User: The target is a SufE family protein from Eubacterium, and the binder is a nanobody. Where do they meet?

Target sequence: MDTIAEKQTELIELYNGLDDSIMQYEFLLQLAGEVPVPEAAEKSEDTKIHNCQTDSWFIMKQAEGRFYLNVDSDALLIRGVLSIFAYLLDGRTLDEILDTPIDFMEKTTVREQLSISRFSVLSELPDMIYQFCKNQKNHK

Starting nanobody: EVQLQASGGGLVQAGGSLRLSCAASRSIANDFKVGWYRQAPGKQRELVASITRQGSLKYPDSVKGRFAISRDNAENTVYLQMNSLKPEDTAVYYCNTEVTLFREFWGQGTQVTVSS

Backbone model:
């Protein structure tokens, strides 16, 4: 079974290997259309991403030592970027997530698709994920 | 949407070779990843070989050095060359394409049986 690290490496190569920034933009929009949609009840003020101008949700749950992630955004481009976190991490063990750097935003040209403020907000998500996973292990 | 048709399975003696083919109904050259999986009775389906759009190859240790995935983009076909076959390679073999990160399609299986 592919590890988070292997999937992330494959994704970085795929994204950076697209012919140009237009293709990369279209790839993110395609992901936005394909990512599973969360239940409306899960999109609350408690699951909203802090400091994001466009309403966006990052819905983290833990069950039986596994991490689950649903994402949404009213901005398709943001939803596309959020979907990559879901692709890499949904259903993974807490331990694997905590042992793996989540750095695709630093290693791809995704930042070129985002405003400075959007990139700043989304770049904080790995630390938020790690904090969630640590808390779940300690308070289980 | 894509349809995948796997073929080339059969009965072969241990130490023998088989070549599986997976014909796609459209070009899969730009799909994220194409692969072969297998499932023996009572076991979970497992990866056997994959090739990404960028050409990166992956094999589990159980088949590494014996199996080789390749593709012919002009014929929309993916191959699995299986050499030095062992009885434990007996399974139904499936091909798969991950078109994008969240969208994948499976072919029907082809039976491979390796006699001792």
């Amino acid at each position: 079974m592919d590890t988070i690290a292997e999937k992330q490496t494959e994704l970085i190569e795929l994204y950076n290997g697209l012919d140009d920034s237009i293709m990369q933009y279209e790839f993110l929009l395609q992901l936005a259309g394909e990512v599973p949609v969360p239940e409306a009840a899960e999109k609350s003020e408690d699951t909203k991403i802090h400091n994001c101008q466009t309403d966006s949700w990052f819905i983290m749950k833990q069950a039986e030592g596994r991490f689950y992630l649903n994402v949404d955004s009213d901005a398709l481009l943001i939803r596309g970027v959020l979907s990559i976190f879901a692709y890499l991490l949904d259903g993974r063990t807490l331990d694997e997530i905590l042992d793996t750097p989540i750095d695709f935003m630093e290693k791809t040209t995704v930042r070129e698709q985002l405003s400075i403020s959007r990139f700043s907000v989304l770049s904080e998500l790995p630390d938020m994920i790690y904090q969630f996973c640590k808390n779940q292990k300690n308070h289980k | 949407e894509v349809q995948l048709q796997a073929s080339g399975g059969g009965l072969v003696q241990a130490g023998g070779s088989l070549r599986l083919s997976c014909a796609a109904s459209r070009s899969i050259a730009n799909d994220f990843k194409v692969g072969w999986y297998r499932q023996a009775p009572g076991k979970q389906r497992e990866l056997v070989a994959s090739i990404t759009r960028q050409g990166s190859l992956k094999y589990p240790d159980s088949v590494k050095g014996r199996f080789a995935i390749s593709r012919d983009n002009a014929e929309n076909t993916v191959y699995l060359q299986m050499n030095s076959l062992k009885p434990e390679d007996t399974a139904v073999y499936y091909c798969n394409t991950e078109v994008t990160l969240f969208r994948e399609f499976w072919g029907q299986g082809t039976q491979v049986t390796v006699s001792s």

Reply: The site is mostly helical. It includes the target's acidic E10, E13 and E34, its hydrophobic L11, L14, F27, L31 and Y87, and loop residues D2, L18 and V35. All structures and binding outcomes here come from computation, and none is a measurement. Numbering runs sequentially along each chain, without an antibody scheme.

User: What do E98->R and T100->V in the nanobody's CDR3 do?

Reply: Predicted binding is stronger, and this design becomes the running best. T100 lies against target Q30 and hydrogen-bonds to E34. Valine gives up the hydroxyl but touches F27 and L31 as well, plausibly suiting that nonpolar surface. E98 only grazes target Y87, and R98 has no steady partner here. Neither swap can be credited alone.

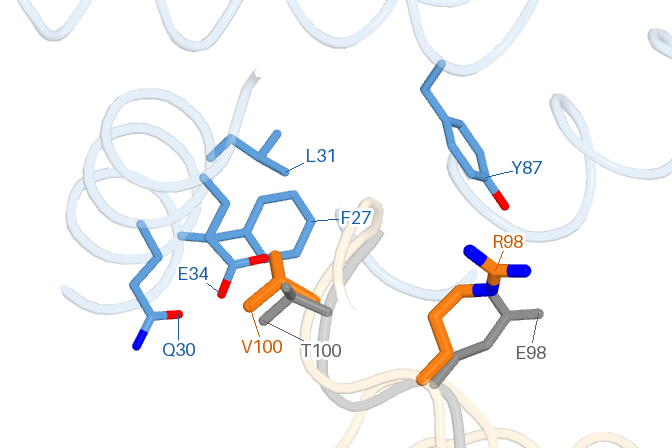
T100->V and E98->R near target F27, Q30, L31, E34 and Y87, with old side chains gray, new ones orange and target residues blue. Dashes in these pictures mark polar contacts in a single prediction; the text follows the consensus of the predictions, so the two can differ.

User: What about adding Q54->V in CDR2 and R103->N in CDR3?

Reply: The modelled interaction gets much stronger, so both swaps are kept. Q54 hydrogen-bonds to the backbone of target L14, whereas valine rests against that leucine, still touching G17. N103 trades arginine's salt bridge with target E34 for a hydrogen bond from its own backbone. Elsewhere, binder F32 reaches target F27, and binder K33 loses its bridge to D2. A better nonpolar fit at 54 may contribute.

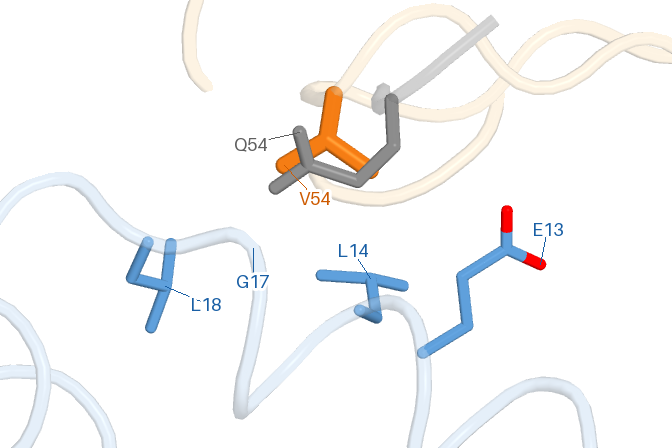
Q54->V beside target E13, L14, G17 and L18.

User: How does T52->V in CDR2 fare?

Reply: It ranks far worse, and the running best stands. T52 touches target L14, while valine finds no lasting contact. Binder K33, S56 and K58 also lose contacts with target E10, E13 and D2, respectively. Valine is about the size of threonine, so the hydroxyl may help position this loop.

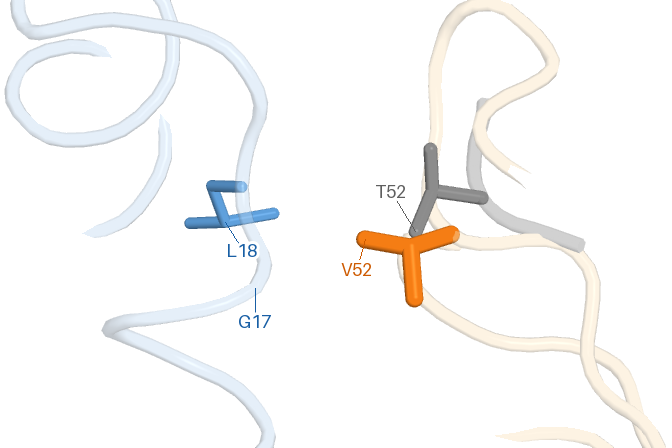
T52->V near target G17 and L18, with the old binder laid onto the new pose.

User: And L101->I with F102->H in CDR3?

Reply: The calculation strongly disfavors the pair, which is dropped. L101 contacts target L11, F27, L31 and Y87, but isoleucine misses L11 and F27. F102 spreads across target L31, E34, V35, P36, S83, A86 and Y87, while histidine holds only E34. Different branching and a smaller, more polar ring probably cover this hydrophobic patch less well.

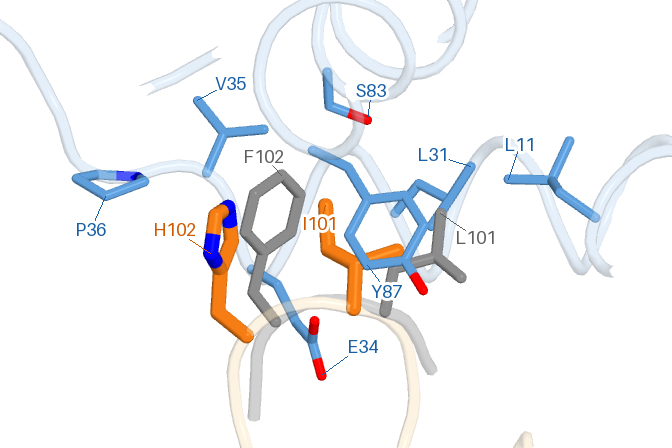
L101->I and F102->H among target L11, L31, E34, V35, S83 and Y87.

User: What happens with K33->L in CDR1 and S56->T in CDR2?

Reply: Predicted binding is weaker, so neither is kept. Leucine cannot replace K33's salt bridge to target E10. S56 hydrogen-bonds to target E13, whereas threonine merely brushes G17. Neighboring contacts rearrange, and binder K58 loses target D2. This acidic stretch seems to need its polar partners.

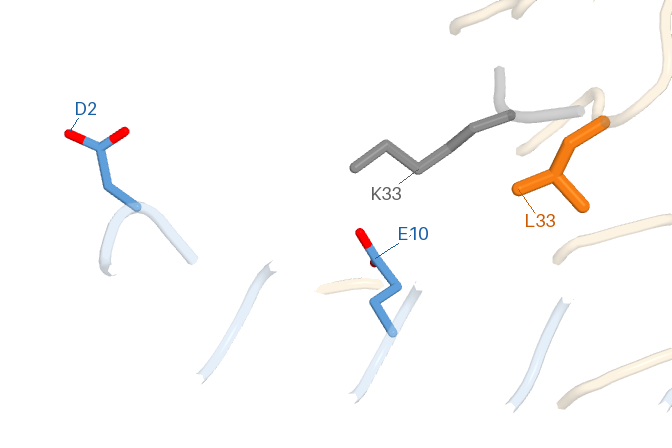
K33->L with target D2 and E10.

User: What does F102->R do on its own?

Reply: It is predicted to diminish binding, and F102 stays. Arginine forms a salt bridge with target E34 and a hydrogen bond to the backbone of S83, and it still touches Y87. However, the ring's contacts with L31, V35, P36 and A86 disappear. The new polar bonds apparently cannot repay the lost hydrophobic coverage.

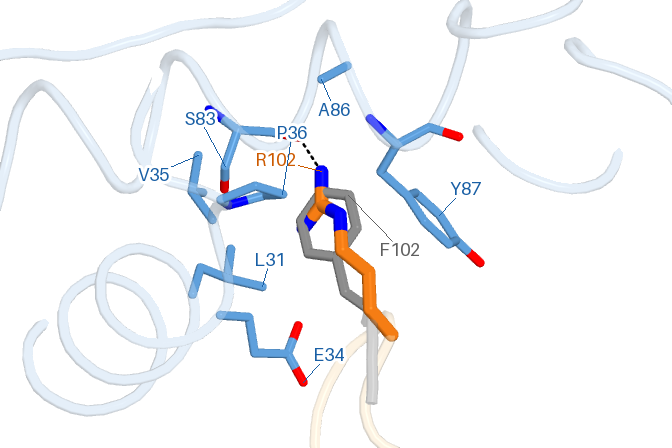
F102->R amid target L31, E34, V35, P36, S83, A86 and Y87.

User: How about V99->N and N103->K in CDR3?

Reply: This design ranks far worse and is set aside. In the running best, V99 hardly reaches target E34, while N103 lies against it and donates a backbone hydrogen bond. The altered nanobody cannot be placed reliably, so contacts do not explain the result.

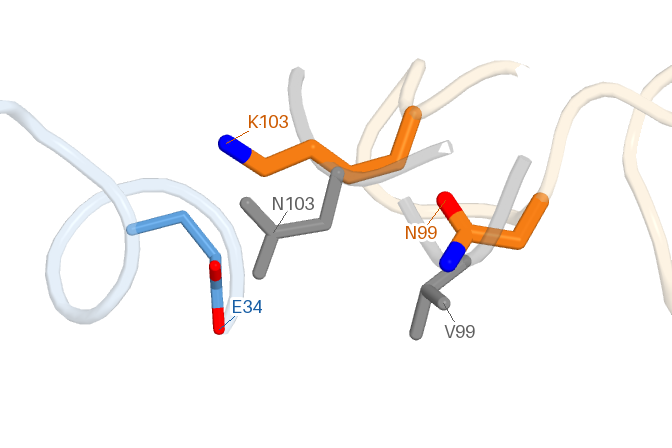
V99->N and N103->K near target E34.

User: And K58->M in CDR2 together with N103->H?

Reply: The modelled interaction gets much weaker, leaving the running best unchanged. Methionine lacks the charge behind K58's salt bridge to target D2, and histidine puts a ring where N103 meets target E34. Either could matter, but the new pose is too uncertain to tell.

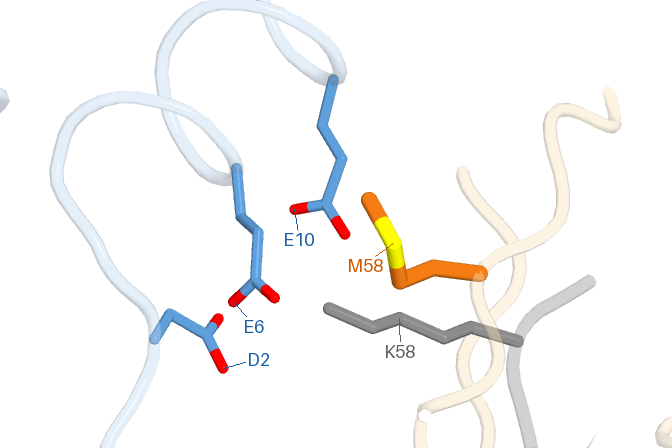
K58->M alongside target D2, E6 and E10.

User: What comes of L101->Y with F102->V?

Reply: Predicted binding is far weaker, and both are discarded. The original pair covers the hydrophobic surface around target L31 and Y87. Tyrosine adds bulk and a hydroxyl, while valine removes a broad ring. A shape mismatch is plausible, though there is no dependable pose to show it.

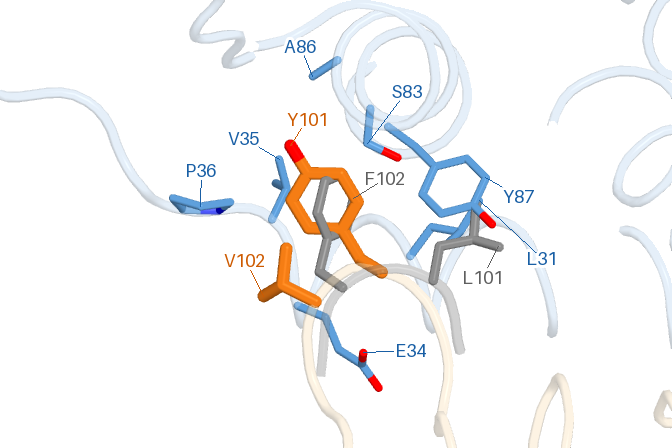
L101->Y and F102->V by target L31, E34, V35, S83, A86 and Y87.

User: What about V100->I and F102->E?

Reply: They are heavily disfavored by the calculation and are not retained. Isoleucine loses valine's contact with target F27 and its backbone hydrogen bond to E34. Glutamate only skims target K7 and Y87, and binder L101 loses L11, F27 and its own bond to E34. A negative charge probably sits badly on a nonpolar patch beside E34, although its effect is not isolated.

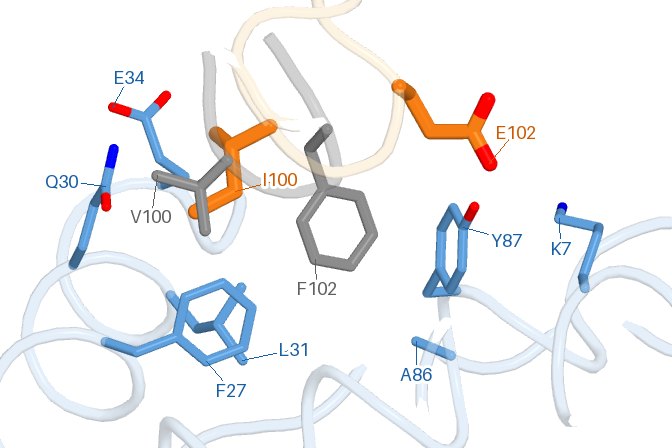
V100->I and F102->E with target K7, F27, Q30, L31, E34 and Y87.

User: How does F32->T in CDR1 fare?

Reply: It is predicted to boost binding greatly, giving a new running best. F32 touches target L14 and F27, and threonine keeps only L14. The gains appear elsewhere: binder V54 reaches target L18, and binder R98 now forms a salt bridge with E10 and a hydrogen bond to Y87. Removing the bulky ring may let the other loops settle more closely.

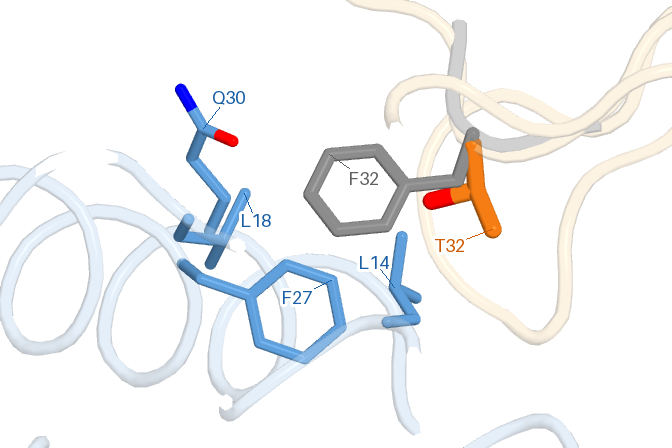
F32->T near target L14, L18, F27 and Q30.

User: From there, what do T52->M and L101->P do?

Reply: The design ranks far worse and is dropped. In the running best, T52 touches target E10, and L101 pairs its hydrophobic contacts with a backbone hydrogen bond to target E34. Proline has neither a backbone NH nor leucine's reach, which could explain the loss, but no trustworthy pose emerges and methionine may contribute.

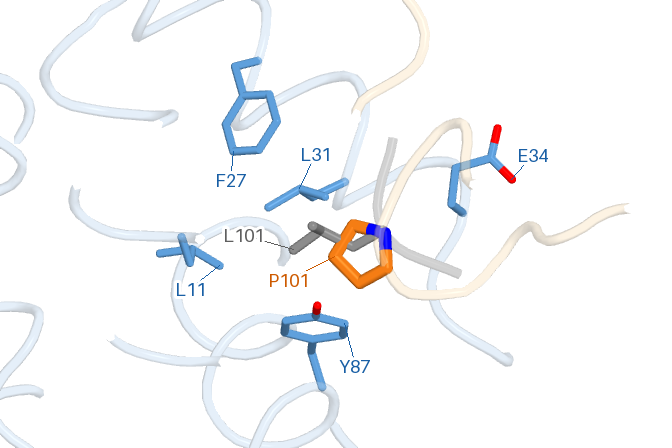
L101->P among target L11, F27, L31, E34 and Y87.

User: And V100->R with N103->Y?

Reply: Predicted binding becomes much weaker, so neither carries forward. R100 keeps valine's neighbors and adds a salt bridge to target E34, which Y103 also touches. Yet the backbone hydrogen bonds from binder positions 100 through 103 to E34 all vanish. A salt bridge appears to be a poor substitute for that arrangement.

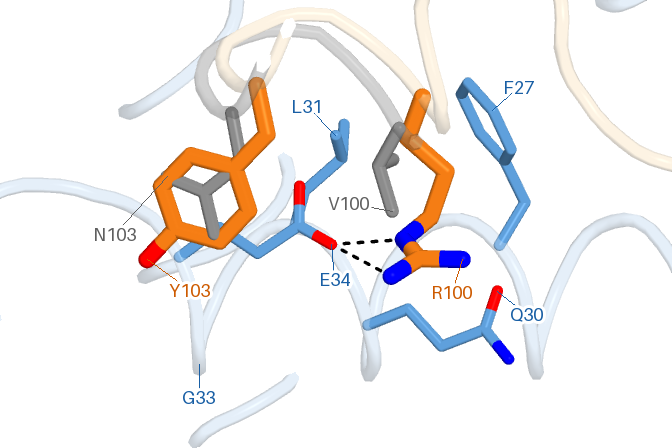
V100->R and N103->Y beside target F27, Q30, L31 and E34.

User: What if V100->R comes with V54->L instead?

Reply: That also ranks far worse, and both valines stay. R100 bonds to target Q30 and E34 through its side chain but loses L31 and the backbone bond to E34. V54 nestles against target L14, G17 and L18, whereas leucine only grazes E13 and G17. Both replacements may be too long for their places.

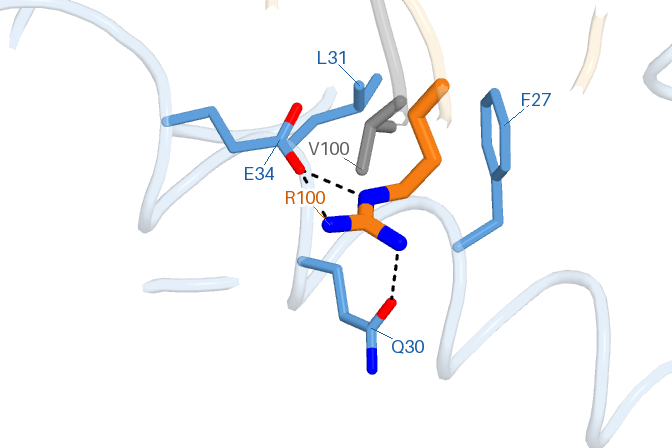
V100->R against target F27, Q30, L31 and E34.

User: How about V54->A and N103->K?

Reply: The modelled interaction gets far weaker, and the swaps are left behind. Alanine retains just a faint touch on target L14, losing G17 and L18. K103 preserves asparagine's contacts with target E34. This suggests alanine is too small, although a cost from lysine cannot be excluded.

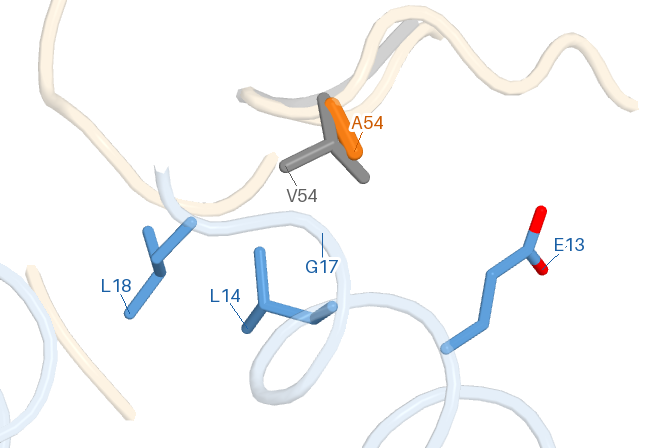
V54->A next to target E13, L14, G17 and L18.

User: What happens with R53->K in CDR2 and V100->S?

Reply: The pair is predicted to diminish binding sharply and is not kept. R53 leans on target L18, which lysine scarcely reaches. Serine hydrogen-bonds to target E34 but gives up F27 and L31, and binder L101 and F102 lose their backbone bonds to E34. Valine's nonpolar bulk may help hold the loop in place.

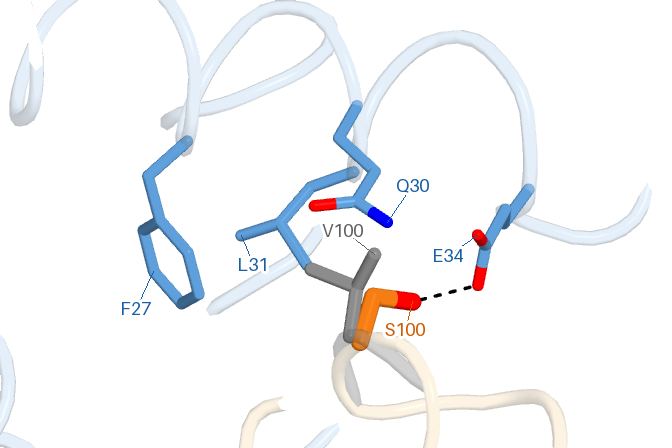
V100->S with target F27, Q30, L31 and E34.

User: And K33->N with L101->F?

Reply: The calculation strongly disfavors this design, so the running best stands. F101 keeps leucine's contacts and adds target L14. However, N33 offers target E10 a hydrogen bond in place of a salt bridge, binder R98 loses E10 and Y87, and binder V54 loses L18. Lost charge pairing, or displacement by the larger ring, may outweigh the added contact.

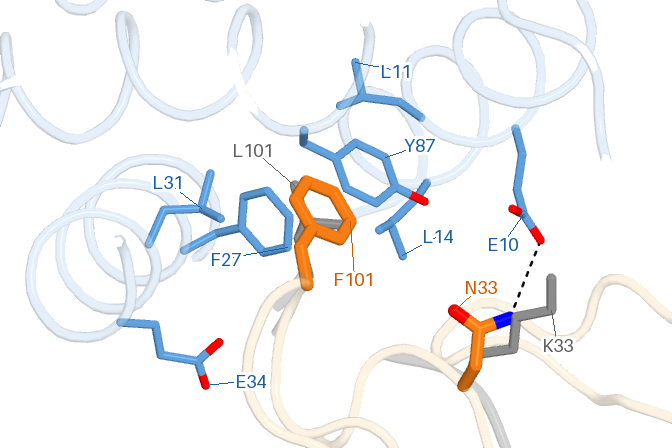
K33->N and L101->F near target E10, L11, L14, F27, L31 and Y87.

User: Which design is best overall?

Reply: The one carrying F32->T, Q54->V, E98->R, T100->V and R103->N. It ranks far better than the start, and its interface is predicted with confidence.

Final nanobody: EVQLQASGGGLVQAGGSLRLSCAASRSIANDTKVGWYRQAPGKQRELVASITRVGSLKYPDSVKGRFAISRDNAENTVYLQMNSLKPEDTAVYYCNTRVVLFNEFWGQGTQVTVSS

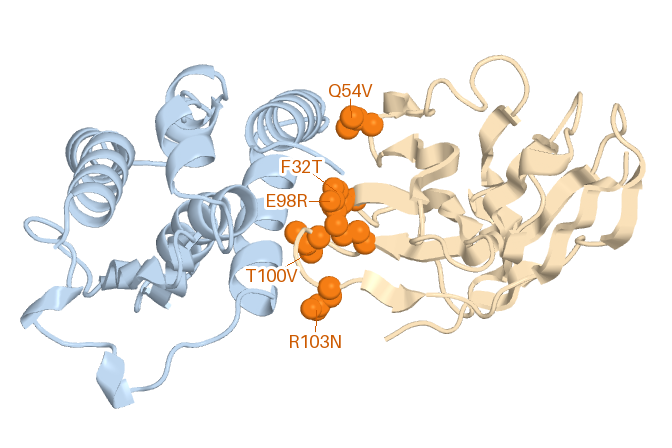
The whole final complex, with the target pale blue, the binder pale orange and side chains that differ from the start as orange spheres.

User: So what does this target want from a binder?

Reply: The predictions favor a hydrophobic CDR3 segment, with compact V100, aliphatic L101 and aromatic F102 covering the surface around target F27, L31 and Y87. The backbone of that segment, together with that of N103, hydrogen-bonds to target E34.

Nearby, they favor modest side chains on the binder: threonine at 32 and 52, and valine at 54 against target L14, G17 and L18. The target's acidic stretch is best served by charged or polar partners, with binder K33 and R98 meeting E10, K58 meeting D2 and S56 meeting E13.

They disfavor designs that put charge on the hydrophobic patch, replace the binder's F102 ring, resize V54, remove those lysines or exchange the backbone bonds to target E34 for a salt bridge. The preferences at binder positions 32, 52 and 102 rest on single swaps, while the others are inferred from paired ones and are less certain.